Researcher: The target is a DUF4440 domain-containing protein from Pseudomonadota.

Target sequence: MTADEQALVDAEAAFNRAMISNDPAKIRECISADWVLVTPERGPIPGAAVLDAIAGGTLVHDTMTKQSRVVRVFGTTGFVTGRGQNTGWFRGQPIGADEWITDIYRRADGRWLCELTHLTPAVTPDDKA

Starting binder sequence: MVSLADLSDAEFELFEQFFQRLWEEYFEHGLSDAELDELVAQYLEEIADSPSLRRALRAAARRMKEVRR

Predicted complex (target, then binder):
Amino acid sequence: MTADEQALVDAEAAFNRAMISNDPAKIRECISADWVLVTPERGPIPGAAVLDAIAGGTLVHDTMTKQSRVVRVFGTTGFVTGRGQNTGWFRGQPIGADEWITDIYRRADGRWLCELTHLTPAVTPDDKA
Amino acid sequence: MVSLADLSDAEFELFEQFFQRLWEEYFEHGLSDAELDELVAQYLEEIADSPSLRRALRAAARRMKEVRR
Repeated sequence: MTADEQALVDAEAAFNRAMISNDPAKIRECISADWVLVTPERGPIPGAAVLDAIAGGTLVHDTMTKQSRVVRVFGTTGFVTGRGQNTGWFRGQPIGADEWITDIYRRADGRWLCELTHLTPAVTPDDKA
Repeated sequence: MVSLADLSDAEFELFEQFFQRLWEEYFEHGLSDAELDELVAQYLEEIADSPSLRRALRAAARRMKEVRR
């Protein structure tokens, strides 16, 4: 693994821990100003709306895991794809998901910042228990 | 609420592995709540000297039950 690939993996881990903290200031350190979240239900959601929901307590995460499977770097752009599970609350209702997660990063000023998170629902193949 | 803030990086990596397995068994393979508790107990045997990780796994199992209800 190259130094750039390791830095990207470290950025992905930091982003995951920031999301678990439910602290918008910590999350902003990991993302670009125009970060976008794409979900299967709603498509692209502006990052500002996601952060506002977290700041207001409408969206709360208490678990979030990401196990990276693919890491690629192309100069100052890269991505991490992995699988993860999360639990939390949305408007007081318990929520949870198992997802394939792609985070696309751009390096600026020596830092990897996430530009886009794309989620797809995950299923485990029915080839074992 | 699960608190993951007290986990070291190594403990968090173990949490991720165990949580993924618990999730698959409970949601995809349909374990009962009692069977989930038994599986957690088995994993806790592997984590003898980490009170924070043990608390996190127990709390995560409770949250999974709430999500499925």

Modeller: Every structure and outcome we discuss is a computational prediction, not a measurement.

Researcher: What do the binder replacements Phe12Tyr, Glu16Gln and Gln20Glu do to the strength of the complex?

Modeller: They are predicted to weaken it, so the starting design remains our reference. In the binder's first helix, Tyr12 adds hydrogen bonds to the target's Asn16 and Met64 backbone, Gln16 keeps the glutamate's contacts, and Glu20 trades packing against target Gln85 for a salt bridge with Arg69. Binder Val2, however, lets go of target Asp62, which may help offset those gains.

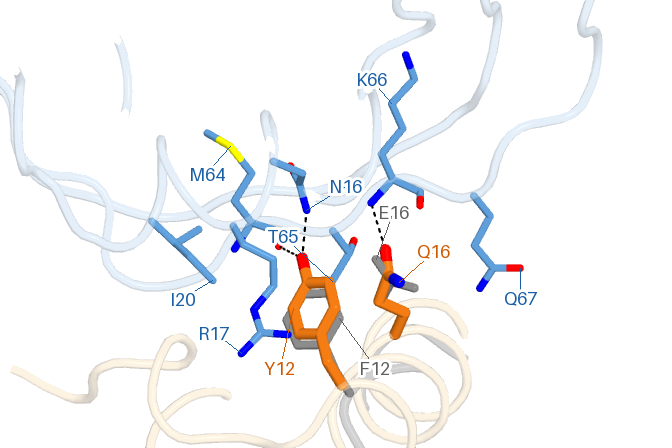
Phe12Tyr and Glu16Gln near target Asn16, Met64 and Lys66, with old side chains gray, new ones orange and target residues blue. In every panel, a dashed line is a polar contact in that particular model; only those that persist from model to model count as bonds in the text.

Researcher: Is the mutant with Glu16Leu and Glu28Ala a stronger binder?

Modeller: No, it is predicted to be far weaker, with no reliable bound position. In the reference, Glu16 hydrogen-bonds to the target's Lys66 backbone, and Glu28, further along the helix, pairs with target Arg83. Neither nonpolar side chain can do this, though their effects can't be separated.

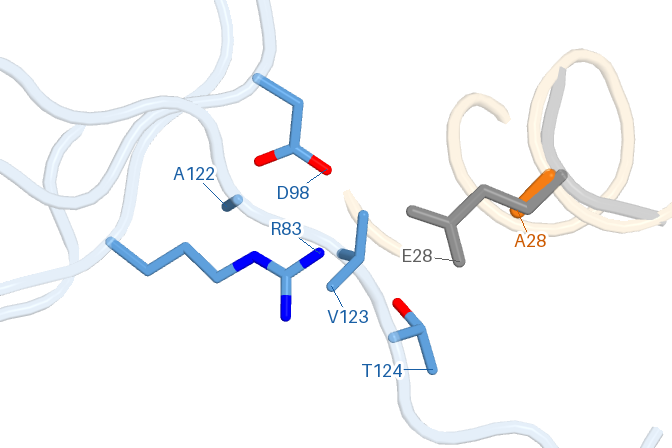
Glu28Ala, laid onto the earlier design's pose, near target Arg83, Asp98 and Thr124.

Researcher: Predict the consequence of Val2His, Ser8Trp and Glu28Trp for target engagement.

Modeller: Probably much weaker engagement, and the new contacts are uncertain. Val2 normally rests against target Asp62 and Thr63, while Ser8 only grazes the target. Tryptophan at 28 puts uncharged bulk where a salt bridge was, which may contribute.

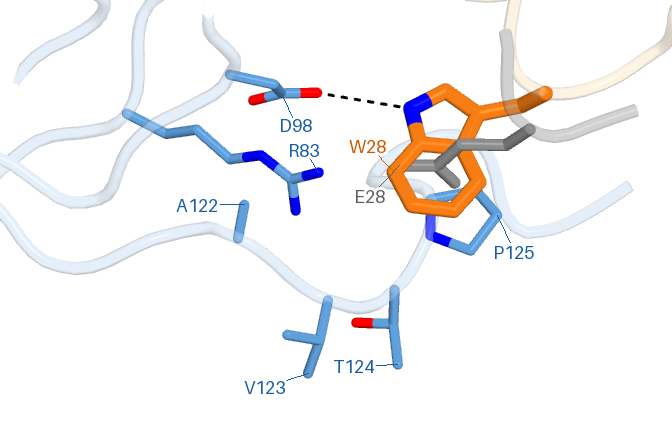
Glu28Trp near target Arg83, Thr124 and Pro125.

Researcher: Do Leu4Tyr, Gln20His and Arg63Trp make the binder–target association less stable?

Modeller: Yes, far less stable in the prediction, which finds no convincing arrangement. Originally, Leu4 touches target Ile20, Gln20 bonds to target Gln67, and Arg63, in the third helix, pairs with target Asp62. Tryptophan cannot supply that positive charge, but any of these replacements could be responsible.

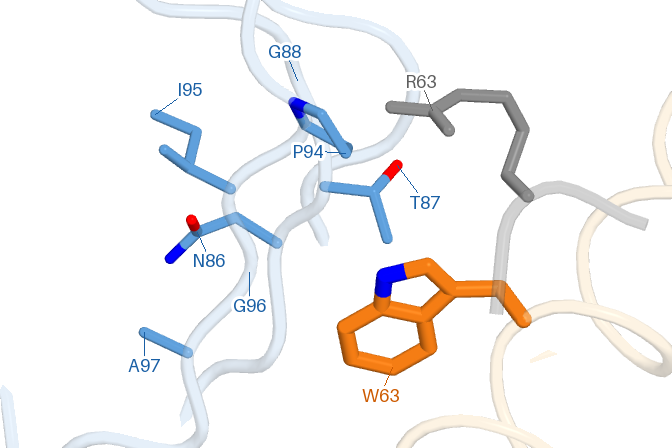
Arg63Trp near target Thr87, Gly88 and Pro94.

Researcher: What do Glu16Gln and Phe27Ile do to the strength of the complex?

Modeller: They are expected to weaken it greatly, leaving the binder's placement unresolved. Glutamine can keep Glu16's hydrogen bond, and Phe27 has no lasting contact with the target, so the contacts don't explain this result.

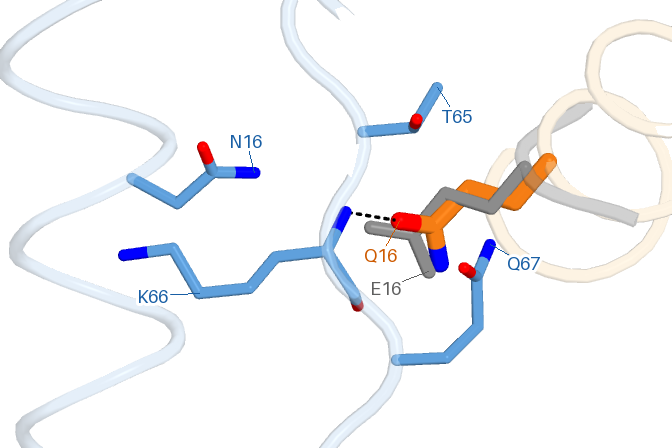
Glu16Gln near target Thr65, Lys66 and Gln67.

Researcher: Is the mutant with Glu16Gln, Gln20Glu and Glu28His a stronger binder?

Modeller: Yes, it is predicted to be far stronger, and it becomes the reference. Glu28 pairs with target Arg83 but sits near the negatively charged Asp98. His28 instead hydrogen-bonds to target Asp98 and Asp127, while binder Glu24 takes over the Arg83 pairing. Gln16 gains packing against target Gln67, and Glu20 reaches target Arg69. Those two replacements also appear in the weaker first mutant, so relieving repulsion at 28 plausibly matters, although it isn't isolated.

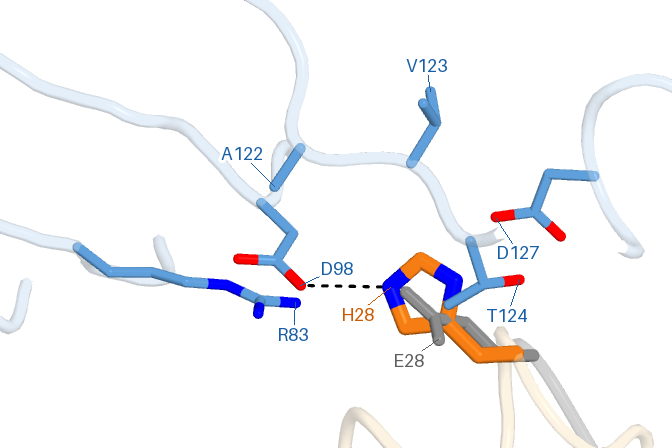
Glu28His near target Arg83, Asp98 and Asp127.

Researcher: Predict the consequence of Glu20Gly and His28Asn for target engagement.

Modeller: Probably no real change, so the reference stands. Gly20 gives up the links to target Gln67 and Arg69, and Asn28 hydrogen-bonds to target Thr124 instead of the aspartates. The Glu20 salt bridge therefore seems dispensable, at least alongside Asn28.

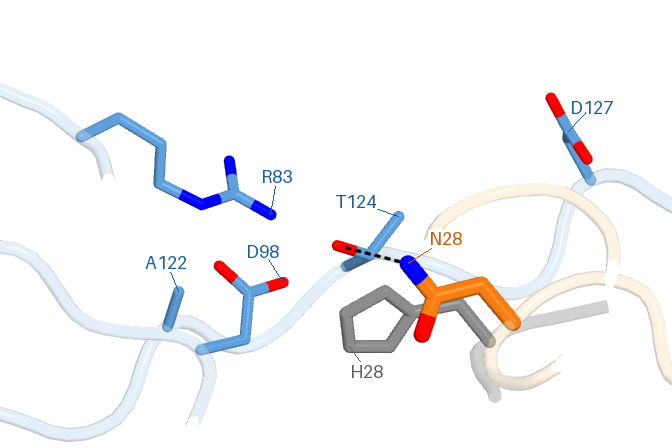
His28Asn near target Asp98, Thr124 and Asp127.

Researcher: Do Glu20Gln and His28Ser make the association less stable?

Modeller: Yes, the modelled association is much less stable. Gln20 retains only packing against target Gln85, and Ser28 touches target Thr124 without hydrogen bonding. Since even glycine is tolerated at 20 in the previous mutant, the missing bonds at 28 are a plausible cause.

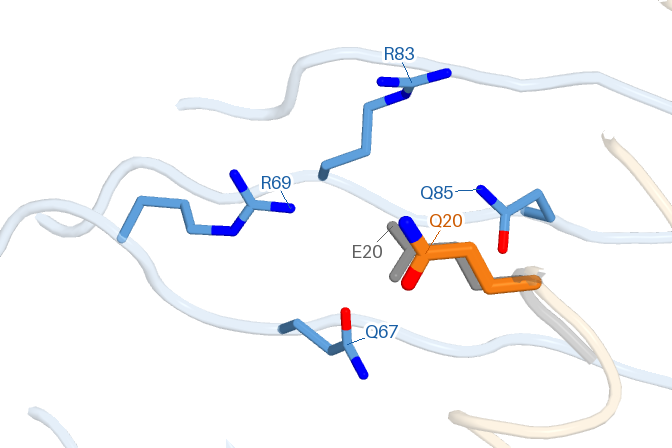
Glu20Gln near target Gln67, Arg69 and Gln85.

Researcher: What do Gln17Leu and Phe19His do to the strength of the complex?

Modeller: They weaken it in the prediction. Position 17 only brushes target Gln67 either way. His19 keeps the phenylalanine's contacts with target Thr63, Thr65 and Gln85 and adds a hydrogen bond to Thr63. The contacts offer no clear explanation, though this strand surface may prefer a nonpolar ring.

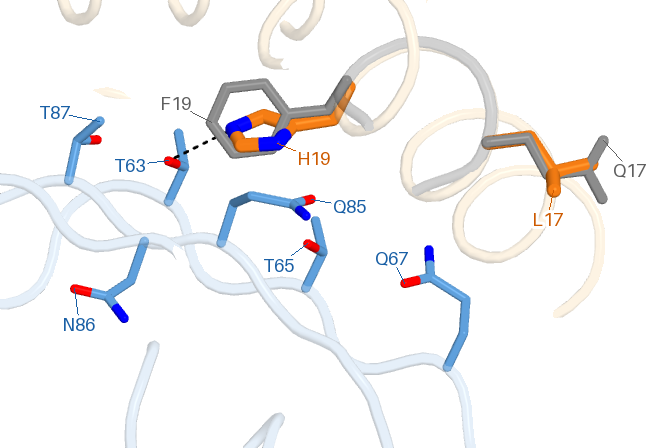
Phe19His and Gln17Leu near target Thr63, Thr65, Gln67 and Gln85.

Researcher: Is the mutant with Leu4Lys and Glu66Gln a stronger binder?

Modeller: No, it is computed to be weaker. Leu4, in the binder's opening loop, lies against target Ile20 and Thr63, whereas Lys4 finds no steady partner, and nearby Val2 loses its packing. Position 66 stays at the interface's edge, so lost hydrophobic contact in the loop is the likelier reason.

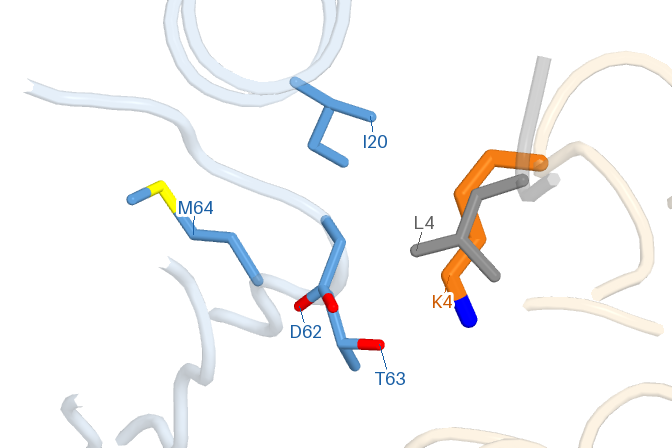
Leu4Lys near target Ile20, Asp62 and Thr63.

Researcher: Predict the consequence of His28Glu and Arg63Val for target engagement.

Modeller: Probably far weaker engagement, with no trustworthy picture of the complex. Glutamate returns a negative charge to where His28 bonds with the target's aspartates. Valine cannot reproduce Arg63's salt bridge to target Asp62 or its hydrogen bond to the Gly88 backbone. Both may contribute.

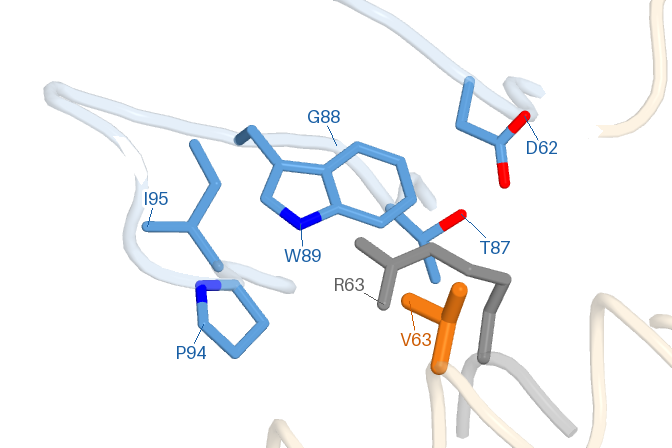
Arg63Val near target Asp62, Gly88 and Trp89.

Researcher: Do Glu24Asn and Val67Ile make the association less stable?

Modeller: No, it is predicted to become more stable, and this mutant is the new reference. Asn24 holds target Arg83 through a hydrogen bond instead of a salt bridge, removing a negative charge near target Asp98. In the third helix, the larger Ile67 keeps target Thr87 and Ile95 and exchanges Gly96 for Pro94. Less repulsion, a snugger fit or both could explain the gain.

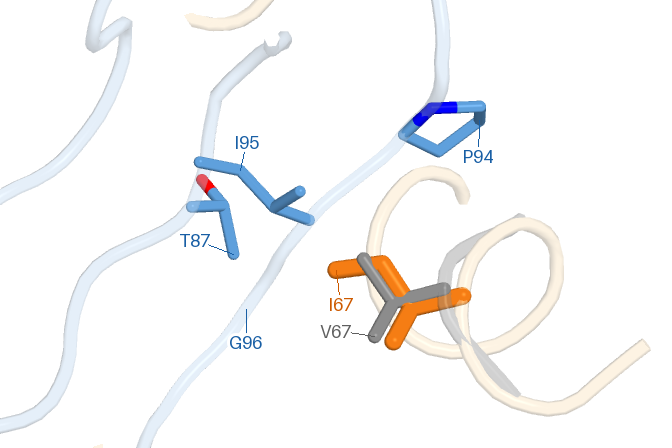
Val67Ile near target Thr87, Pro94 and Ile95.

Researcher: What do Val2Leu and Trp23Phe do to the strength of the complex?

Modeller: They sharply reduce its predicted strength. Trp23 spans the target's Gln85, Thr87, Gly96, Ala97 and Asp98, and the smaller phenylalanine no longer reaches Thr87 or Gly96. Leu2 loses the backbone hydrogen bond to target Asp62, and binder Met1 loses its packing, so the loop may share the blame.

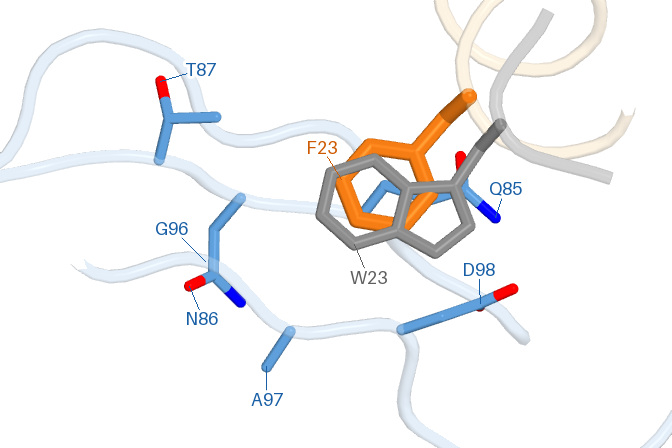
Trp23Phe near target Gln85, Thr87, Gly96 and Asp98.

Researcher: Is the mutant with Glu20Asp, Asn24Leu and Arg63Val a stronger binder?

Modeller: No, it is expected to be much weaker. The shorter Asp20 bonds to target Thr65 and Gln67 but misses Arg69 and Arg83, both of which Glu20 reaches in this reference. Leu24 leaves target Arg83 for Pro125, and Val63 touches only target Thr87. Together they abandon several charged partners, which probably accounts for the decline.

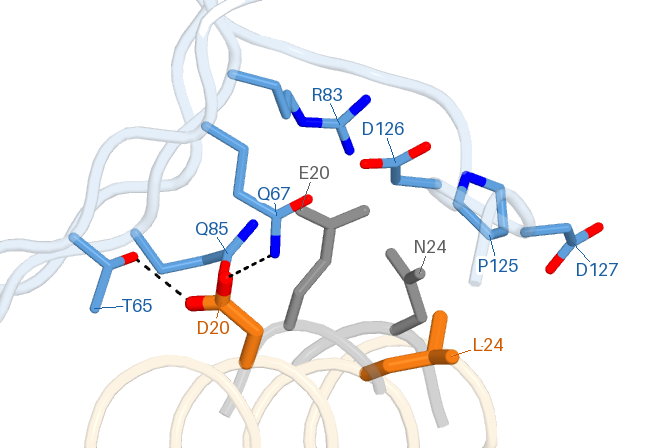
Glu20Asp and Asn24Leu near target Thr65, Gln67, Arg83 and Pro125.

Researcher: Predict the consequence of Leu4Phe, His28Phe and Leu31Ile for target engagement.

Modeller: Probably much weaker engagement. Phe28 lies along target Val123, Thr124 and Pro125 but cannot keep histidine's hydrogen bond to Asp98. Phe4 shifts from target Ile20 to Asp62, and binder Met1 and Val2 lose interactions there. Position 31 has no steady contact either way, so I suspect the new rings.

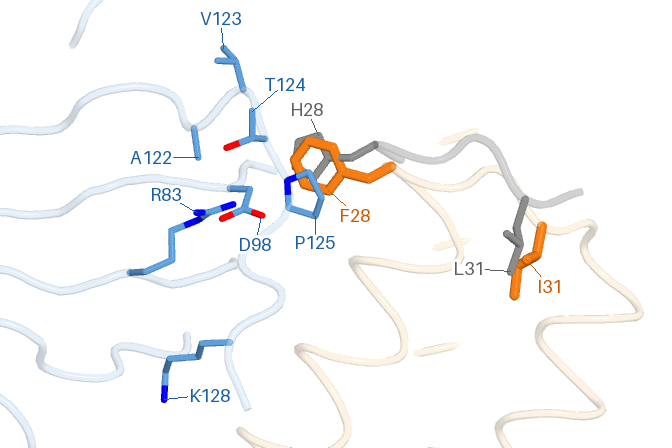
His28Phe and Leu31Ile, with target Asp98, Val123, Thr124 and Pro125.

Researcher: Do Leu4Thr, Gln16His and Glu25Val make the association less stable?

Modeller: Yes, far less stable as modelled, with no dependable binding geometry. Threonine offers less nonpolar surface to target Ile20, and histidine may not match Gln16's fit along target Thr65, Lys66 and Gln67. Glu25 makes no steady contact, though valine generally suits helices poorly.

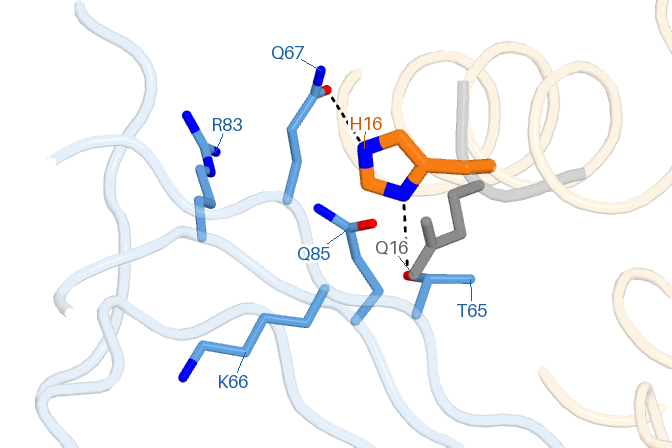
Gln16His near target Thr65, Lys66 and Gln67.

Researcher: What do Phe12Val, Phe15Tyr and Ile67Leu do to the strength of the complex?

Modeller: They are predicted to weaken it greatly. Val12 loses the ring's contact with target Ile20, and Tyr15 moves from target Thr65 to bond with Thr63. Leu67 keeps isoleucine's partners and adds target Gly96, so the first-helix replacements look more responsible, along with a loosened opening loop.

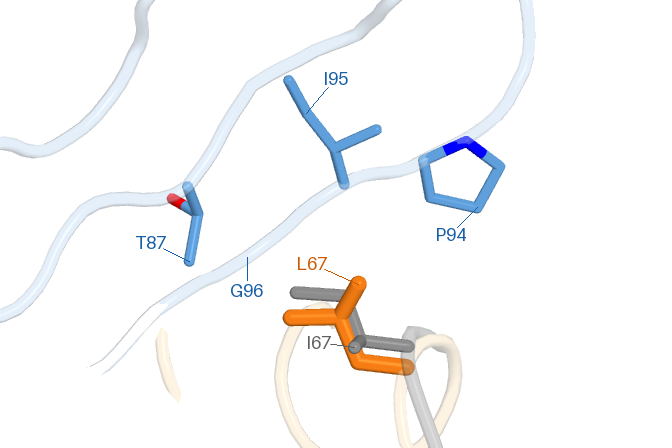
Ile67Leu near target Thr87, Pro94, Ile95 and Gly96.

Researcher: Which design comes out best overall?

Modeller: The one carrying Glu16Gln, Gln20Glu, Glu24Asn, Glu28His and Val67Ile. It is predicted to bind far better than the starting design, with a confidently modelled interface.

Final sequence: MVSLADLSDAEFELFQQFFERLWNEYFHHGLSDAELDELVAQYLEEIADSPSLRRALRAAARRMKEIRR

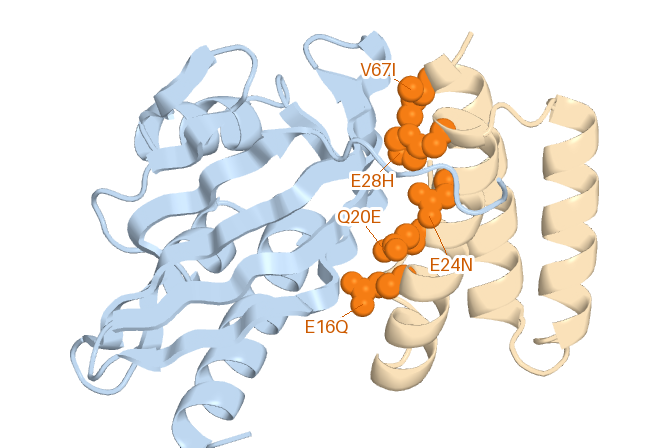
The whole final complex, with the target pale blue, the binder pale orange and side chains that differ from the start as orange spheres.

Researcher: What does this target want from a binder?

Modeller: The replacements come in groups, so each position's preference is an inference. The predictions favor an aromatic face on the first helix: Phe12 against target Ile20, Phe15 and Phe19 over the target's strand threonines, and Trp23 spanning target Gln85 and Gly96. Aliphatic side chains complete the packing, with Val2 and Leu4 in the opening loop and Ile67 beside target Pro94 and Ile95.

Among polar residues, they favor Gln16 along the target's Lys66 backbone and positively charged Arg63 opposite target Asp62. Glu20 complements the target's arginines but appears replaceable in some combinations. Where target Arg83 and Asp98 lie close together, an acid attracted to one risks repulsion from the other, so neutral hydrogen-bonding side chains fare best: asparagine at binder position 24, and histidine or asparagine at 28.

The predictions disfavor combinations that shrink the aromatic residues, replace Leu4 or Arg63, or make position 28 acidic, very small or nonpolar.